# Reading an antibody interface, edit by edit

The target is the UPF0235 protein SAMN05421783_105144 from Chromatiaceae, or possibly one domain of it. The binder is an antibody Fv, numbered sequentially along each chain. All structures here are computed models, and every binding outcome is a prediction drawn from them rather than a measurement.

Target sequence: MELTLRVKPRAPKDAFIGPDGDHYRVAIKAPPVEGKGNMALRKFIADAFGVAPSKVSVIGGEQSRYKRLRIQAPRSFPIPVKPRSQ

Starting design: VH: QVQLVQSGAEVKKPGSSVKVSCKASGYTYKHSSAHWVRQAPGQGLEWIGYILIQTGGAEYNQKFKDKATITADESTNTAYMELSSLRSEDTAVYYCARPPYGLEYWGQGTLVTVSS VL: DIQMTQSPSTLSASVGDRVTITCSASSSVEYLHWYQQKPGKAPKLLIYTTDELESGVPARFSGSGSGTEFTLTISSLQPDDFATYYCHQNQYSPLTFGQGTKVEVK

The heavy chain spans two parts of the target. In CDR-H1, K30 forms a salt bridge with target D47, and H31 lies against the helical residues F44 and A48. In CDR-H2, Y50, L52 and T55 meet the strand residues F16, I17 and Y24. The light chain mainly follows the target's proline-rich loop from A73 to P83.

Each round edits the reference, meaning the best design so far, and is compared with it.

## Round 1: heavy H31F

With heavy H31F, predicted binding improves. The histidine hydrogen-bonds to target D47 and rests against F44, A48 and P78. Phenylalanine gives up the hydrogen bond but still touches all of these, and it also reaches F16. A nonpolar ring probably suits this largely hydrophobic pocket better. The edit enters the reference.

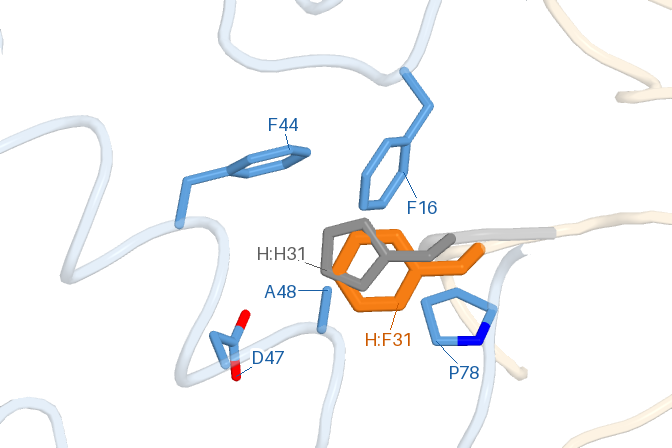
Heavy H31F, with the old side chain in gray, the new one in orange and target F16, F44, D47, A48 and P78 in blue. These views use one predicted model apiece and draw its polar contacts as dashes; only those that persist from model to model count as bonds in the text.

## Round 2: heavy E59T

The heavy E59T change hurts predicted binding. The glutamate grazes target P19, P80 and K82, while threonine only brushes P19. Removing a negative charge near K82 may matter, although contacts also shift elsewhere in both chains. E59 stays.

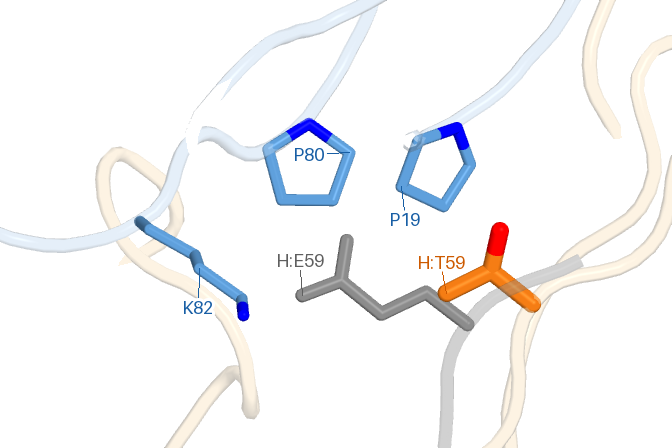
Heavy E59T beside target P19, P80 and K82.

## Round 3: heavy A34S and light L32S

With heavy A34S and light L32S together, the modelled hold on the target is firmer. Neither position makes lasting contact with the target, before or after. Light Y31 gains a hydrogen bond to the backbone of target P74, which suggests an indirect adjustment of the loops. We cannot credit either edit alone, and both are carried forward.

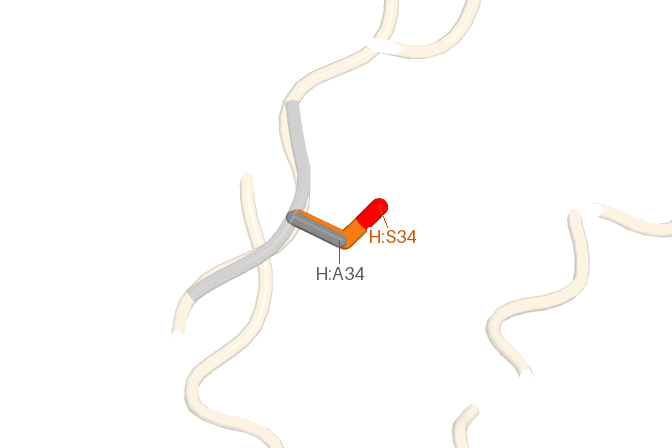
Heavy A34S, with no target residue near enough to be drawn.

## Round 4: light Y92S

The light Y92S variant is predicted to bind much worse. The tyrosine in CDR-L3 covers target M1, V81 and P83, whereas serine only skims V81 and P83. A small polar group probably leaves this nonpolar patch uncovered. The reference keeps Y92.

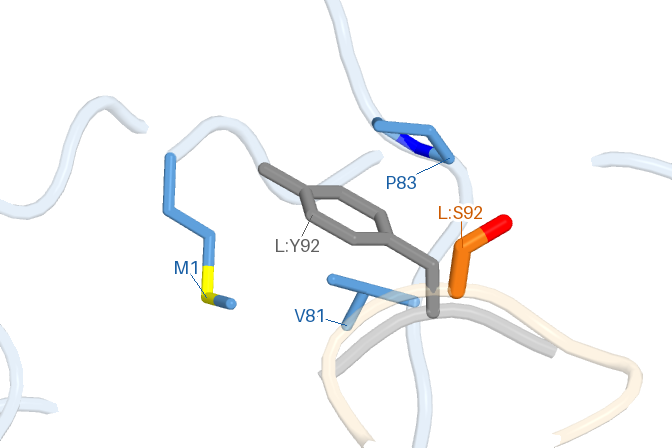
Light Y92S with target M1, V81 and P83.

## Round 5: heavy Y29F

Owing to heavy Y29F, the modelled complex weakens sharply, and the variant cannot be placed reliably on the target. In the reference, the tyrosine only grazes target A48, S76 and P78. It does hydrogen-bond to the A48 backbone in the starting design, so the hydroxyl may matter, but the reference's contacts do not explain so large a loss. Y29 is retained.

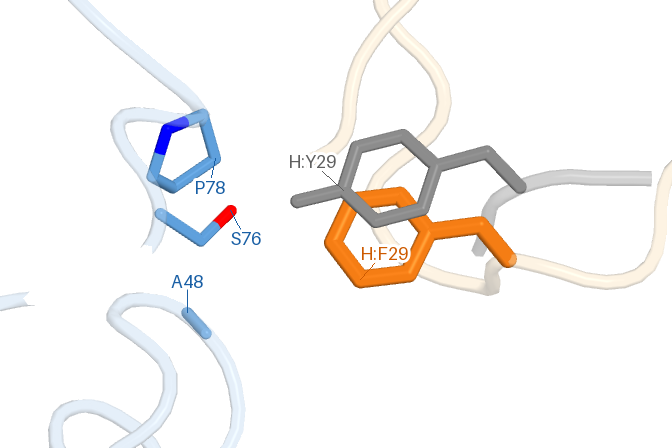
Heavy Y29F near target A48, S76 and P78.

## Round 6: heavy F31A

If heavy F31A were made, binding would be expected to suffer badly. Alanine still meets target F16 but loses F44, A48 and P78, and the salt bridge from heavy K30 to target D47 disappears. New hydrogen bonds from heavy S33 and T55 to the target backbone do not compensate. The pocket appears to need a ring's bulk, and F31 stays.

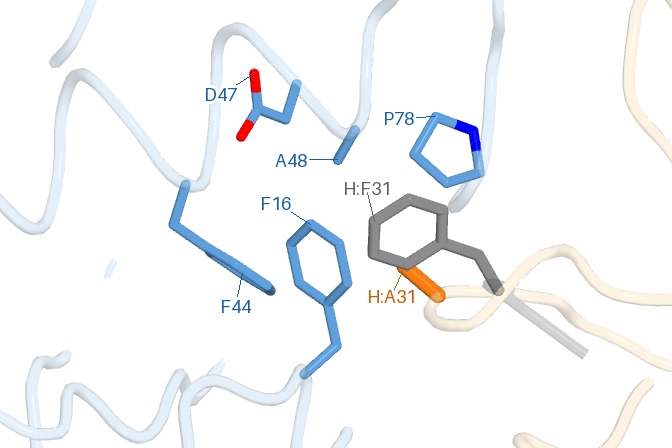
Heavy F31A among target F16, F44, D47, A48 and P78.

## Round 7: light N90W

The light N90W change greatly hurts predicted binding. Asparagine lightly touches target F77 and P80, and tryptophan lies more fully against F77. That added contact does not explain the loss, though the large ring may crowd the neighboring loops. We keep N90.

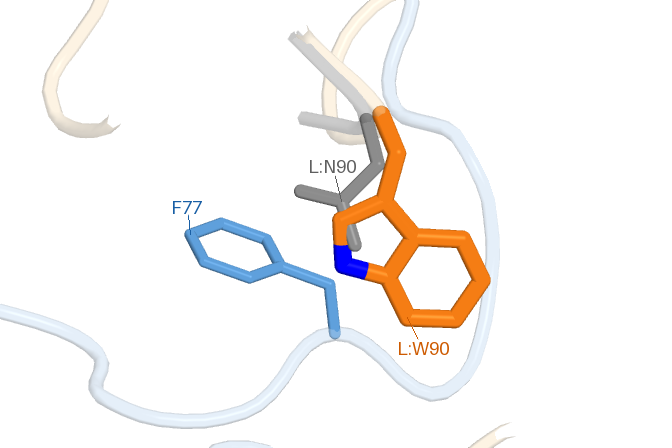
Light N90W beside target F77.

## Round 8: heavy Y50R

Judged against the reference, heavy Y50R has a far looser predicted hold, with no trustworthy bound arrangement. The tyrosine hydrogen-bonds to target Y24 and rests against P80. A flexible, charged arginine probably cannot reproduce that pairing of a flat ring with a well-placed hydroxyl. Y50 remains.

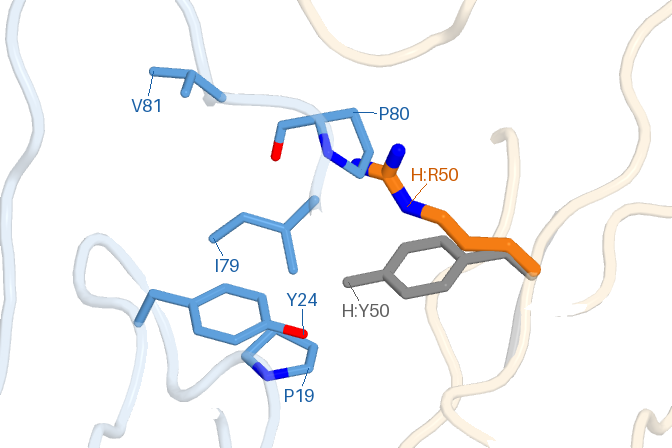
Heavy Y50R laid onto the earlier design's pose, with target P19, Y24, I79, P80 and V81.

## Round 9: heavy L52D

The heavy L52D variant is expected to bind much worse, and its position on the target is uncertain. Leucine nestles against the rings of target F16 and Y24. Burying a carboxylate there would likely cost it its surrounding water and offer no opposite charge in return. The edit is dropped.

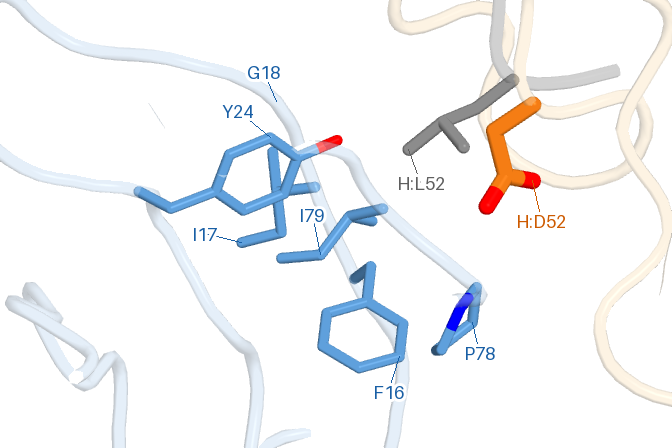
Heavy L52D with target F16, I17, G18, Y24, P78 and I79.

## Round 10: light Y31K

Owing to light Y31K, the predicted complex weakens greatly and has no dependable geometry. The tyrosine lies along target P74, R75 and F77 and hydrogen-bonds to the P74 backbone. Lysine would bring a positive charge close to R75 and to nonpolar rings, which may be the difficulty. The reference is unchanged.

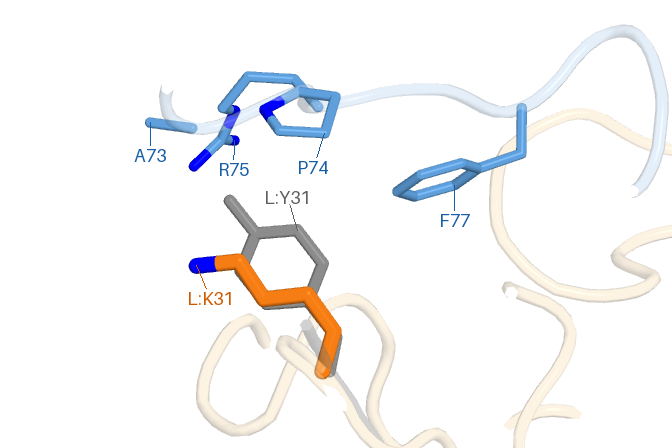
Light Y31K laid onto the earlier design's pose, with target A73, P74, R75 and F77.

## Round 11: light Y92W

If light Y92W were made, predicted binding would be compromised. Tryptophan keeps the tyrosine's contacts with target M1, V81 and P83 and adds K82, so lost contact is not the explanation. The penalty is milder than with serine, suggesting that the patch favors a ring and that tyrosine's shape fits better. Y92 stays.

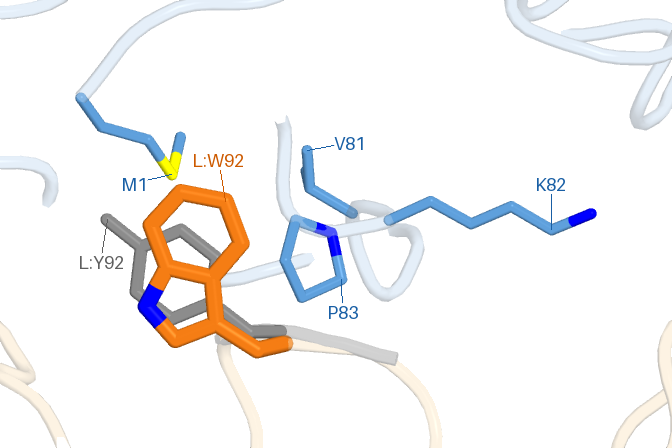
Light Y92W with target M1, V81, K82 and P83.

## Round 12: heavy L52R

The heavy L52R change severely hurts predicted binding, and the model finds no convincing placement. Arginine replaces the leucine against target F16 and Y24 with a long, charged side chain. Since aspartate also fares badly, this spot seems to reject either charge. L52 is kept.

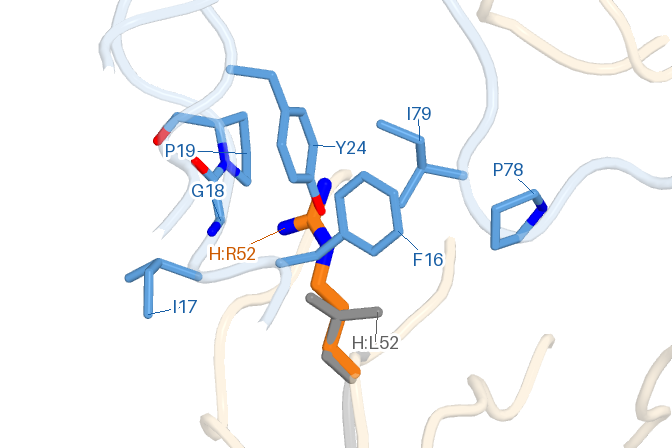
Heavy L52R laid onto the earlier design's pose, with target F16, I17, G18, P19, Y24, P78 and I79.

## Round 13: light Y31V

Judged against the reference, the light Y31V variant's predicted hold is far firmer. Valine gives up the hydrogen bond to target P74 and only brushes R75 and F77. Elsewhere, light E30 settles against target A73, and heavy Q54 gains a hydrogen bond to target K13.

The local contacts alone do not explain the gain. A compact, uncharged side chain may let the whole Fv seat better, which would also fit the poor result with lysine. V31 joins the reference.

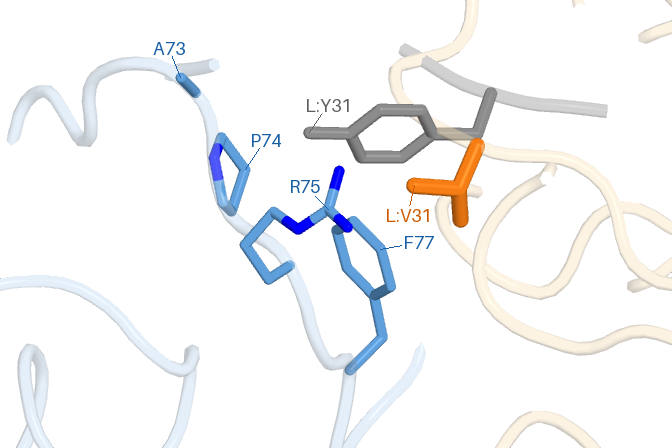
Light Y31V with target A73, P74, R75 and F77.

## Round 14: heavy F31Y and light Q91W

The variant carrying heavy F31Y and light Q91W is predicted to bind much worse. The tyrosine keeps the pocket contacts and adds a hydrogen bond to target D47. The tryptophan retains glutamine's contacts with target M1 and F77 and its backbone hydrogen bond with V81, and it adds P74.

However, heavy Q54 loses target K13, and light E30 loses A73 and P74. Extra bulk may shift the seating, but we cannot tell which edit is responsible. Neither is kept.

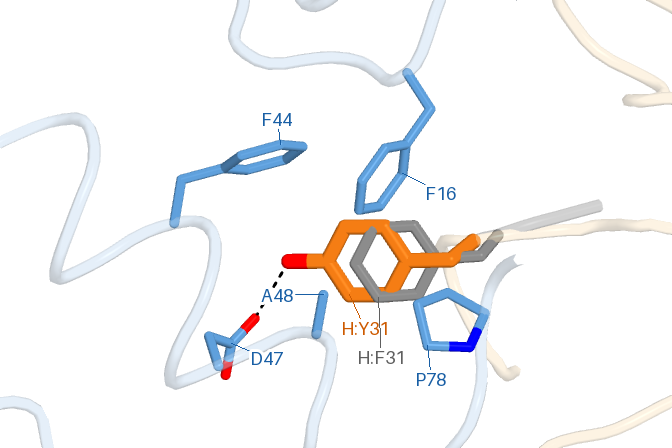
Heavy F31Y among target F16, F44, D47, A48 and P78.

## Round 15: heavy L52A and light N90D

With heavy L52A and light N90D, the modelled complex weakens greatly. Leucine meets target F16, I17 and Y24, while alanine merely skims F16 and I17. Aspartate keeps asparagine's contact with target F77 but puts a charge beside that ring. Heavy Q54 also loses its bond to target K13. Either edit could be costly, and both are discarded.

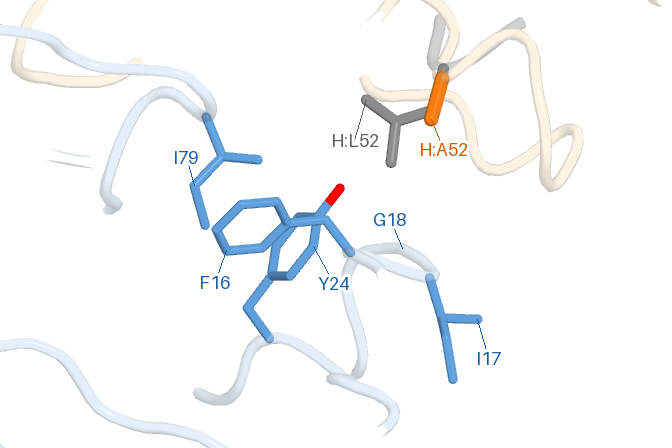
Heavy L52A with target F16, I17, G18, Y24 and I79.

## Round 16: heavy G57F

If heavy G57F were made, binding would be expected to fall sharply. Glycine just grazes target I17, G18 and P19. Phenylalanine presses against I17, G18 and R25, and heavy E59 gains a salt bridge with target K82. Yet heavy L52 loses target I17, and light E30 loses A73. The ring may displace a better fit, or the loop may need glycine's flexibility. G57 stays.

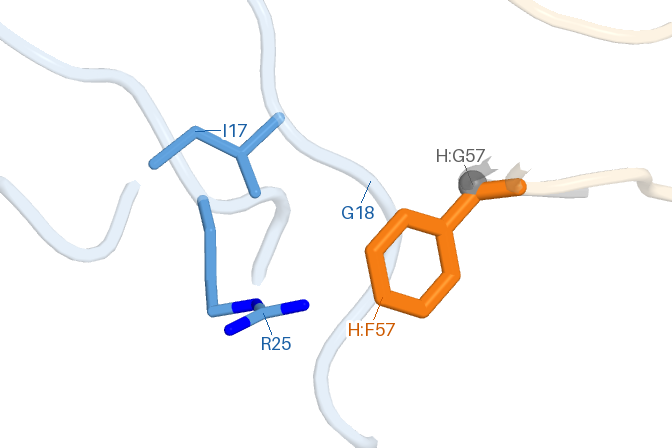
Heavy G57F beside target I17, G18 and R25.

## Round 17: light E30M

The light E30M change hurts predicted binding. Glutamate lies along target A73, P74 and F77, whereas methionine keeps only P74. Light V31 moves against F77, but heavy Q54 loses its bond to target K13. A more hydrophobic side chain apparently does not ensure a closer fit here. E30 is retained.

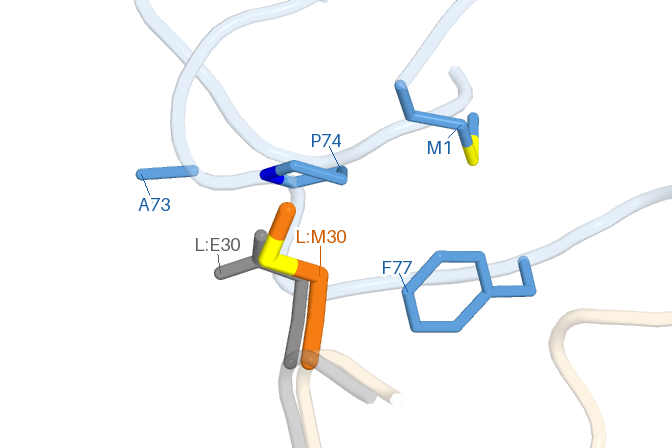
Light E30M with target M1, A73, P74 and F77.

## The resulting design

The best design overall comes from round 13 and carries heavy H31F and A34S with light Y31V and L32S. It is predicted to bind far better than the start, and its interface is modelled with confidence.

Final design: VH: QVQLVQSGAEVKKPGSSVKVSCKASGYTYKFSSSHWVRQAPGQGLEWIGYILIQTGGAEYNQKFKDKATITADESTNTAYMELSSLRSEDTAVYYCARPPYGLEYWGQGTLVTVSS VL: DIQMTQSPSTLSASVGDRVTITCSASSSVEVSHWYQQKPGKAPKLLIYTTDELESGVPARFSGSGSGTEFTLTISSLQPDDFATYYCHQNQYSPLTFGQGTKVEVK

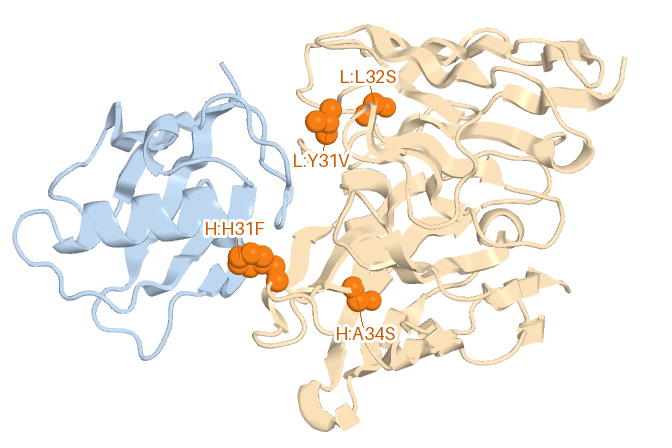
The whole final complex, with the target in pale blue, the binder in pale orange and the side chains that differ from the start as orange spheres.

## What this target wants

On the heavy chain, the predictions favor phenylalanine at 31, filling the pocket of target F16, F44, A48 and P78, and leucine at 52, against F16, I17 and Y24. Heavy Y50 supplies both a ring for target P80 and a hydrogen bond to Y24. Around this core, heavy K30, Q54 and T55 make polar links to target D47, K13 and the I17 backbone. Heavy Y29, G57 and E59 are each preferred to the replacement tried.

On the light chain, the predictions favor a compact valine at 31, glutamate at 30 and asparagine at 90, all near target F77. Light Q91 and S93 form backbone hydrogen bonds with target V81, while Y92 covers M1, V81 and P83, and L95 meets P80. The serines at heavy 34 and light 32 are supported only as a pair.

The models argue against charge at heavy 52, arginine at heavy 50 and lysine at light 31. They also disfavor replacing the rings at heavy 31 and light 92 with small side chains, and adding bulky rings at heavy 57 or light 90. Extra contact at one position is worth little if the rest of the Fv sits less well.